Designing a minibinder against phosphopantetheine adenylyltransferase

The target, phosphopantetheine adenylyltransferase from Betaproteobacteria: MIDKIIYPGSFDPITKGHEDIINQLQNLASVVIVAVAKDNDKNSLYSIDQRLNLLKELYQNHANIEVISYSGLTVDLAKKNNVSVIARGLRNEIDFAYERDLSDMNQKIDENIRTIFFQSDPALRSISSSLVRQLIHLNKDFSPFLSKKITNLINAWR

The starting binder, 89 residues long: MYSEELEKFLEKLDEKAREDVKEAYDIAMILQKLRGKPTTIIIPAKNKKGGVDVVKVDIEITSDGKRLKVRITLDDGEEIKILEIEVPR

Here is the predicted structure of the unmutated complex.
């Protein structure tokens, strides 16, 4: 059992793929810190407050899940929170060469902080936030890709 | 407890790589055991030469649901080593 894991991302919005990875992390760590990036907020579909609200609605009753926002480098966030493991999701078609690119910076900054990559359930691997955002912009059905609670919250904002 | 096939694979590795493969395998097996689902994890780890080894563990469940197909891939930047085994669920 790992003490703490940080799962950083934009979560714009949080998808079933993200939720599956969070579920995996809950089985590995005593505390899961879901960290929402504030960087590039002007280019996101939803504001930082909206994205945090979605995550808090999902996880407020999970004592071992913390939802925070952050700016800057994830390795600095990990140091600040005394966390040695950063979790990232794997994207479709990523090979070992691309995975090395994702990890090289962490190696140079602090050898005690590492990234572990997780794939979502095969049924969920095609889900991407960018596809979901496109469906929302086009006013098309996005509900297959988001949990029911998230779908309802997003529809209430419209 | 590791299978005989896994133990033989580990013996061929230097100590650092052996530790990395063991960790990746153990994490993937824990996740599969607790969730009962196909599992893939990748752990990059610093090697002795200052580069990065990448260990990938893929676990699939056989069609009868009684065994696991495990694929372990180690890429040290110069060569790729692969072990494929089946173990009881």
């Amino acid at each position: 059992m790992i003490d703490k894991i940080i799962y950083p991302g934009s979560f714009d919005p949080i998808t079933k793929g993200h939720e599956d990875i969070i579920n995996q992390l809950q089985n590995l760590a005593s505390v899961v810190i879901v960290a929402v990036a504030k960087d590039n907020d002007k280019n996101s579909l939803y504001s930082i407050d909206q994205r945090l609200n979605l995550l808090k609605e999902l996880y407020q009753n999970h004592a071992n899940i913390e939802v925070i926002s952050y700016s800057g480098l994830t390795v600095d966030l990990a140091k600040k929170n005394n966390v040695s493991v950063i979790a990232r999701g794997l994207r479709n078609e990523i090979d070992f060469a691309y995975e090395r690119d994702l990890s090289d910076m962490n190696q140079k900054i602090d050898e005690n902080i590492r990234t572990i990559f997780f794939q979502s359930d095969p049924a969920l691997r095609s889900i991407s936030s960018s596809l979901v955002r496109q469906l929302i912009h086009l006013n098309k059905d996005f509900s297959p890709f988001l949990s029911k609670k998230i779908t309802n919250l997003i529809n209430a904002w419209r | 407890m590791y299978s005989e096939e896994l133990e033989k694979f580990l013996e061929k590795l230097d100590e650092k790589a052996r530790e990395d493969v063991k960790e990746a395998y153990d994490i993937a097996m824990i996740l599969q055991k607790l969730r009962g689902k196909p599992t893939t994890i990748i752990i990059p780890a610093k090697n002795k030469k200052g580069g990065v080894d990448v260990v990938k563990v893929d676990i699939e469940i056989t069609s009868d649901g009684k065994r696991l197909k495990v694929r372990i891939t180690l890429d040290d930047g110069e060569e790729i080593k692969i072990l494929e085994i089946e173990v009881p669920r």

The site centres on a target strand, R114 to F118, with helical residues D20 to L28 on one side and E93 to Q107 on the other. The binder lays its first strand along that strand, rests its second helix against target Q24 and L28, and reaches target F96 and R100 from its second and third strands.

All structures here are predictions, and effects on binding are computed from their interfaces rather than measured. Each variant makes substitutions in the template, meaning the best binder so far.

What does K37->Y/I42->R do to the starting design? It is predicted to impair binding greatly. Binder loop residue 37 trades its salt bridge with target D121 for packing and a hydrogen bond to target D20. On the first strand, arginine keeps the backbone bond to target F117 but loses isoleucine's packing there. Either loss could matter, and both substitutions are dropped.

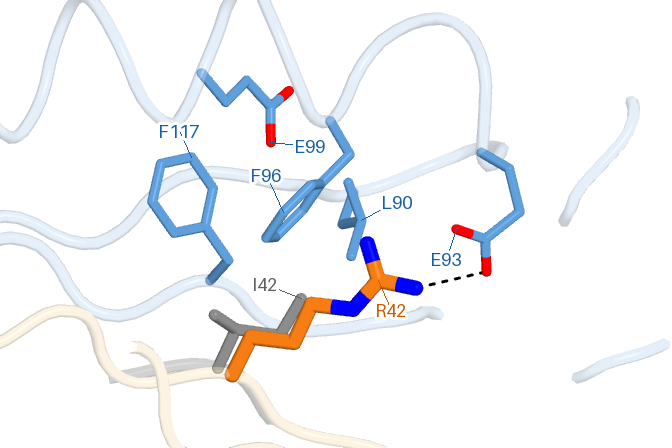
I42->R, with the old side chain gray, the new one orange, and target residues including L90, F96 and F117 blue. Each close-up shows one of several predicted models, with close polar atoms joined by dashes; some don't hold up in repeat predictions, and the text doesn't count them.

How does E23->R/L31->Y fare? This variant is far less likely to bind, by the model, which finds no reliable placement for it. In the template, binder E23 pairs with target R114, and binder L31 nestles among target Q24, L28 and F118. Charge repulsion and crowding are both plausible causes.

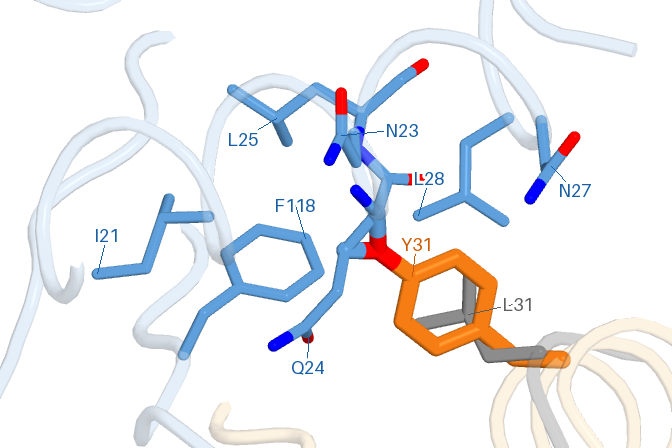
L31->Y near target Q24, N27, L28 and F118.

What follows from L31->F/I42->H/D76->E? The modelled interface deteriorates sharply, leaving the binder's position uncertain. Rings replace two aliphatic side chains that lay against target F118 and F117, while binder D76 only grazed target R100. The rings seem the likelier culprits, though neither is tested alone.

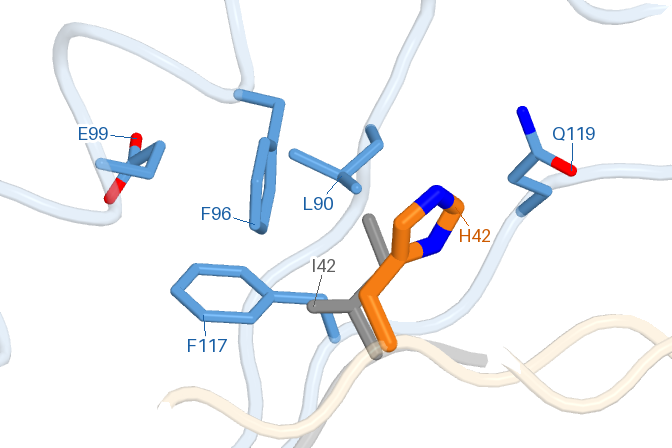
I42->H beside target L90, F96 and F117.

And L31->Y/K37->N/K56->L? It is predicted to be strongly deleterious, again without a dependable bound structure. The binder lysines had contacted target D121 and F96, so their removal may count. Still, all three variants with an aromatic residue at binder position 31 share this fate, suggesting limited room there.

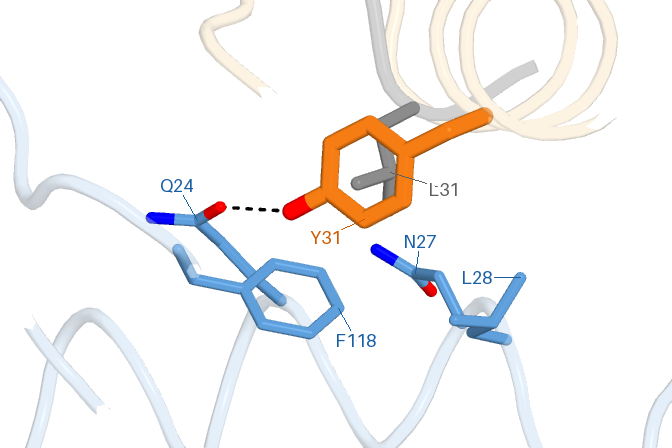
L31->Y among target Q24, L28 and F118.

What is the effect of K37->R/I41->A? Predicted binding is much worse. Arginine preserves the salt bridge to target D121, but alanine loses isoleucine's contact with target F118, and the neighbouring backbone bond from binder T40 to target Q119 disappears. Binder I41 may therefore help seat the whole strand.

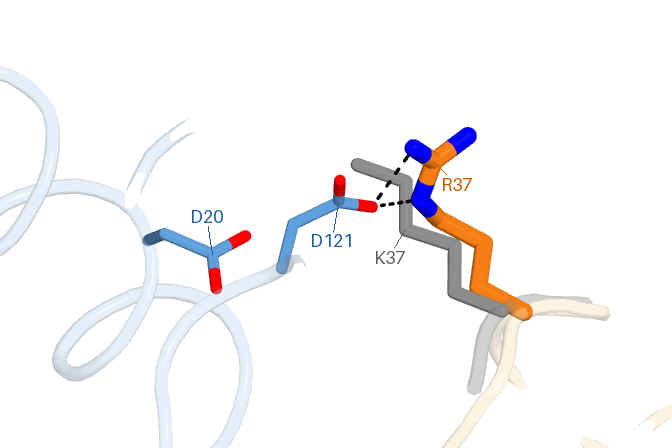
K37->R with target D20 and D121.

How does T40->L/P44->Q compare? It is predicted to improve binding and becomes the template. Leucine gives up a hydrogen bond to target Q119 but retains packing and backbone pairing. Where proline rested against target S103 and F117, glutamine hydrogen-bonds to target S103, D104 and Q107 and pairs its backbone with target T115. Proline has no backbone NH, so replacing it plausibly extends the strand pairing, although the two substitutions are not separated.

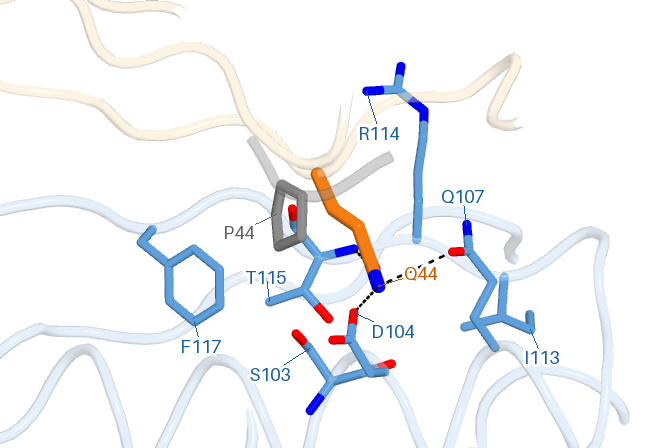
P44->Q near target S103, D104, Q107 and T115.

What happens with L40->A/D75->A? The modelled interface deteriorates markedly. Alanine at binder position 40 still makes leucine's contacts with target Q119, whereas position 75 forfeits its salt bridge to target R100. That lost charge pair is a reasonable suspect, though binder Q44 also sheds some packing.

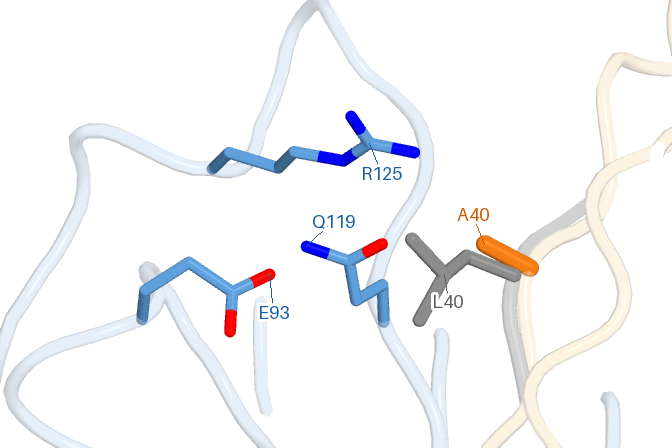
L40->A with target E93, Q119 and R125.

Does E15->P/V54->I change the picture? The variant is more likely to bind, by the model, and both substitutions carry forward. Binder residue 15 has no lasting target contact before or after, and isoleucine lies against target F96 and R100 just as valine did. The contacts do not explain the gain.

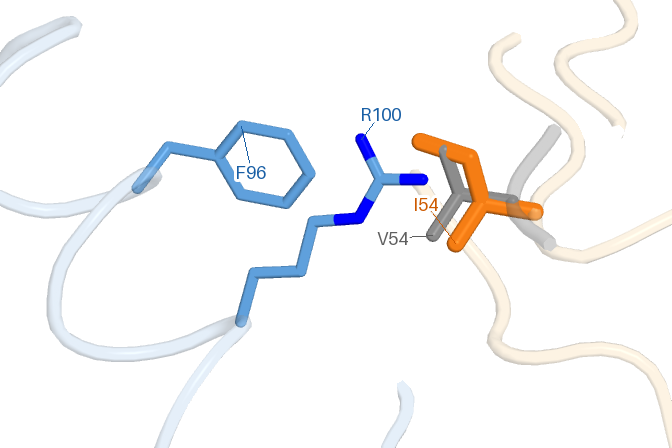
V54->I beside target F96 and R100.

What comes of I41->L/I43->W? A large loss of binding is predicted. Binder residue 41 shifts from target F118 to I116, while tryptophan keeps position 43's contact with target I116 and adds R114. As with alanine at 41, losing target F118 accompanies a poor result, but tryptophan's bulk could also contribute.

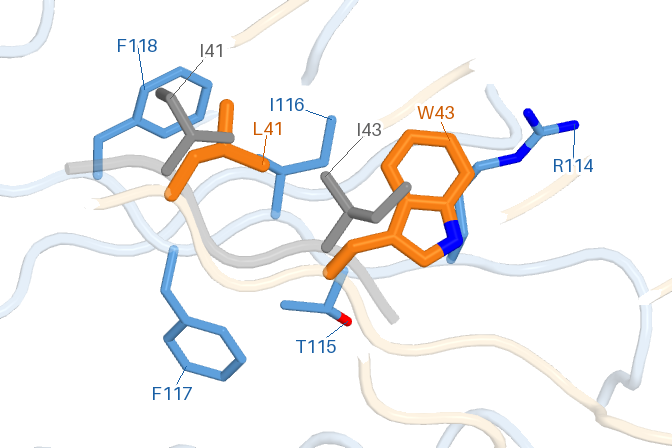
I41->L/I43->W along target R114 to F118.

How does the model treat Q44->K/D75->E? The pair is predicted to be neutral, so the template stands. Lysine exchanges glutamine's side-chain hydrogen bonds for a salt bridge to target D104 and keeps the backbone bond to target T115. Glutamate pairs with target R100 as aspartate did.

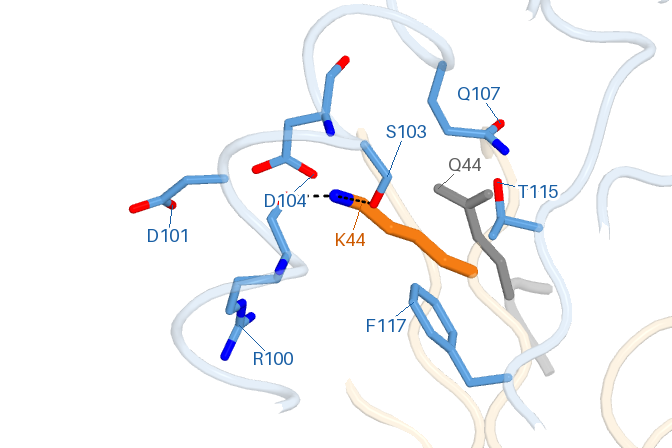
Q44->K near target S103, D104, T115 and F117.

What about D20->L/K37->R/L74->M? The modelled interface improves, and all three enter the template. Binder residue 20, previously out of contact, now brushes target R114; arginine maintains the salt bridge to target D121; binder residue 74 stays clear of the target. Elsewhere, binder K16, E23 and I30 gain contacts with target E111, R114 and L28, respectively. The benefit may be indirect and cannot be assigned to one substitution.

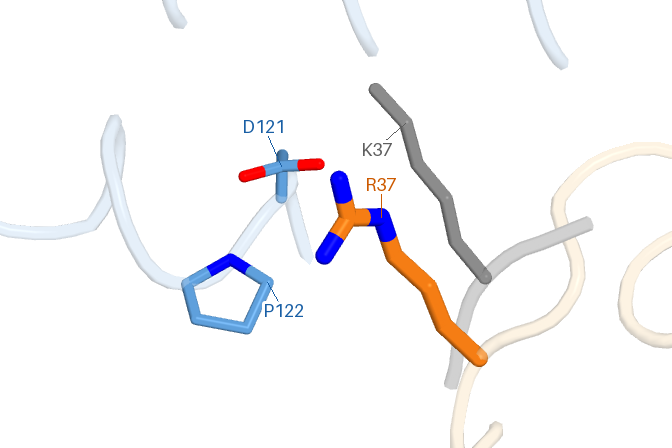
K37->R beside target D121 and P122.

Does K16->H/Q44->S matter? Predicted binding is about the same, and neither is kept. Histidine loses lysine's hydrogen bond to the target E111 backbone. Serine abandons glutamine's contacts with target R100, D104 and Q107, retaining only the backbone bond to target T115. This suggests that the backbone does the important work at binder position 44.

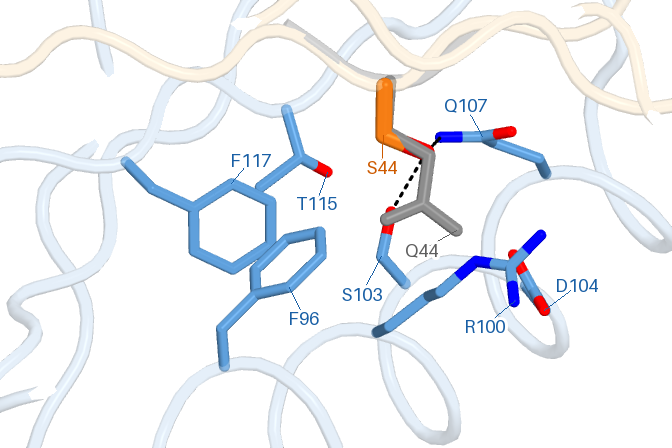
Q44->S with target R100, D104, Q107 and T115.

Where does L40->Q/Q44->M lead? The variant is about as likely to bind as the template, by the model. Glutamine lies against target Q119 as leucine did. Methionine swaps several polar contacts for packing with target F117, while the backbone bond to target T115 again persists.

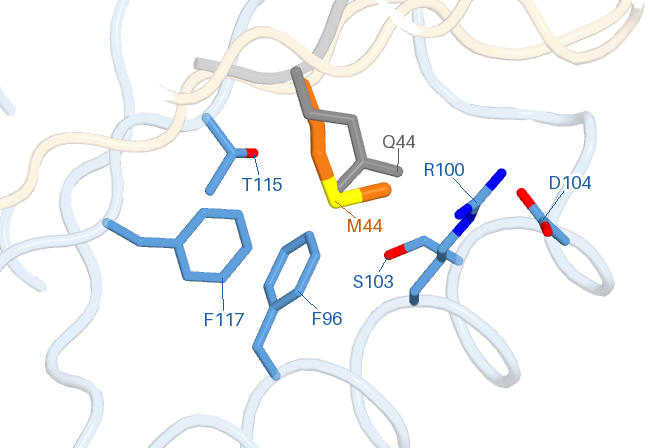
Q44->M near target D104, T115 and F117.

What does R37->K/Q44->V bring? The modelled interface holds level, and the template is unchanged. Either positive side chain pairs with target D121. Valine, well suited to strands, replaces glutamine's polar side-chain contacts with packing against target F96 and F117, and preserves backbone pairing with target T115.

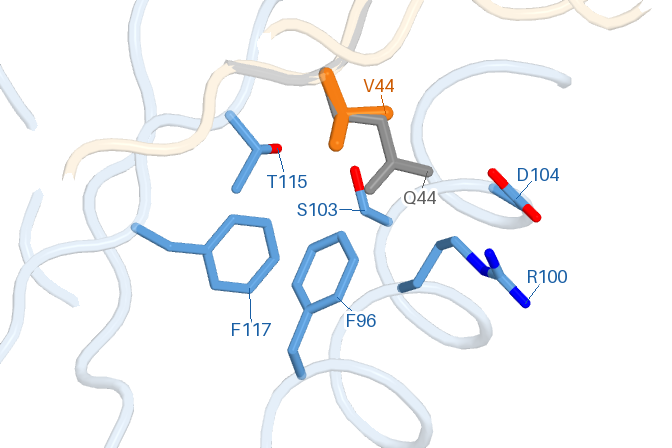
Q44->V beside target F96, T115 and F117.

How does L31->M/R37->L turn out? It is predicted to be neutral and is set aside. Methionine still touches target Q24 and L28, though not F118; its flexible chain may fit where rings do not. Leucine gives up the salt bridge to target D121, which implies that this pairing is dispensable here.

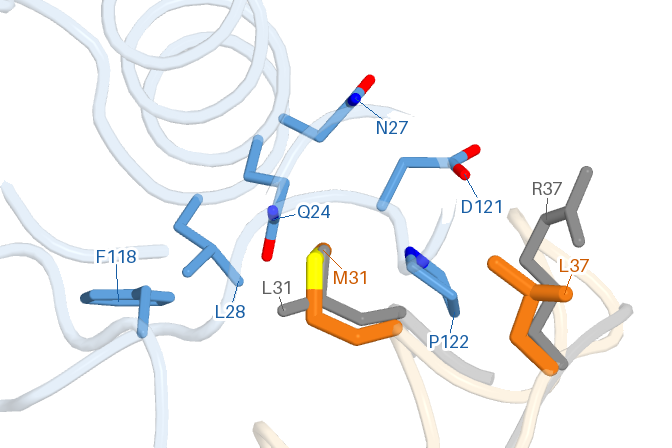
L31->M/R37->L with target Q24, L28, F118 and D121.

What results from L40->F/K46->R? No appreciable change in binding is predicted, so the template stays. Phenylalanine takes over leucine's packing with target Q119. Arginine, like lysine, contacts target Q107 and E111, and it adds K108, while binder K16 loses its hydrogen bond. Both positions seem to have room for larger side chains.

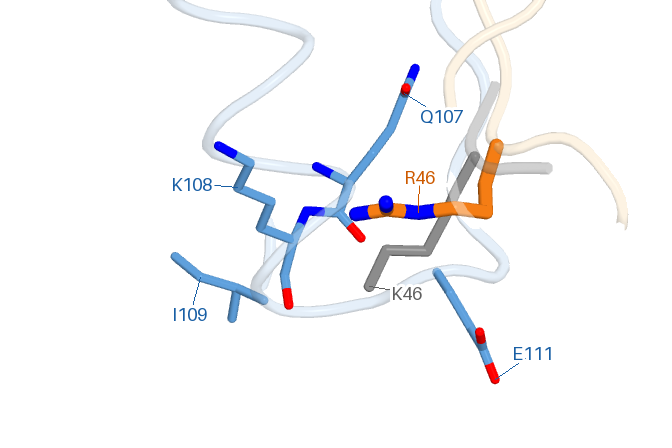
K46->R near target Q107, K108 and E111.

Is R37->K/I82->T any different from the template? By the model, it is about equally likely to bind, and it is not adopted. Lysine reproduces arginine's contacts with target D121, and binder residue 82, on the fourth strand, has no steady partner on the target in either form.

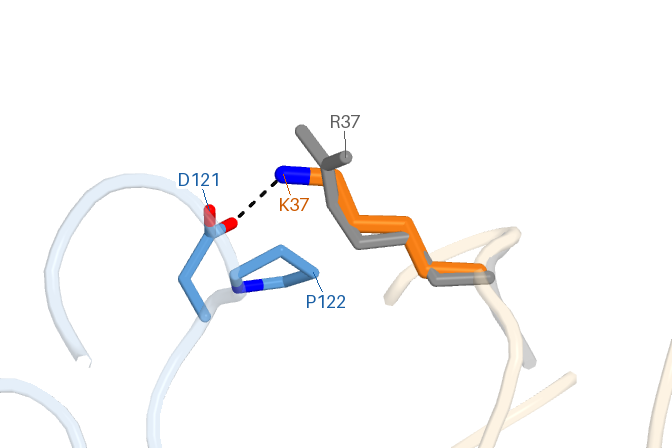
R37->K with target D121 and P122.

What does R35->S/I42->F/I54->D do? It is predicted to impair binding severely. Serine loses arginine's salt bridge to target D20 and its packing with target Q24. Aspartate removes packing against target F96 and R100 and puts a negative charge near target D104. Phenylalanine retains isoleucine's contacts with target F96 and F117, so the other two substitutions look more responsible, though none is isolated.

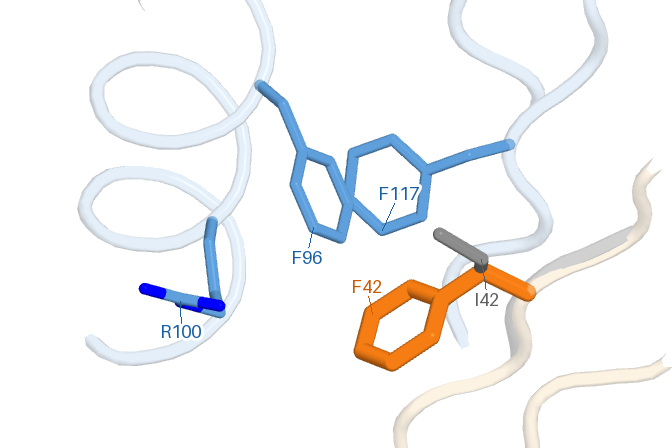
I42->F beside target F96, R100 and F117.

The best design overall carries E15->P/D20->L/K37->R/T40->L/P44->Q/V54->I/L74->M. Its interface is modelled with confidence, and it is predicted to be far more likely to bind than the start.

Its sequence: MYSEELEKFLEKLDPKARELVKEAYDIAMILQKLRGRPTLIIIQAKNKKGGVDIVKVDIEITSDGKRLKVRITMDDGEEIKILEIEVPR

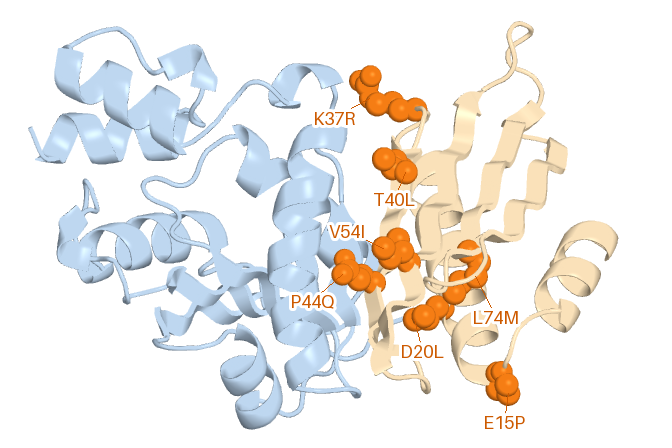
The whole final complex, with the target pale blue, the binder pale orange, and side chains that differ from the start as orange spheres.

For this target, the predictions favor a binder strand whose backbone pairs with target T115 and F117, with isoleucines at binder positions 41 to 43 covering target F118, F117 and I116. Binder position 44 appears to need a backbone NH more than a particular side chain, since glutamine, lysine, serine, methionine and valine all serve. On the binder's helix, the favored pattern is leucine or methionine at 31 against target Q24 and L28, an acid at 23 facing target R114, and arginine at 35 facing target D20. An aliphatic residue at binder position 54 covers target F96 and R100, while binder positions 37 and 40 accept some variety.

The predictions disfavor aromatic rings at binder position 31, replacing the three strand isoleucines, and placing like charges near target R114 or D104. Removing the acid at binder position 75 also looks risky, although its salt bridge is not among the best design's contacts. Each of these cautions is inferred from substitutions made in combination.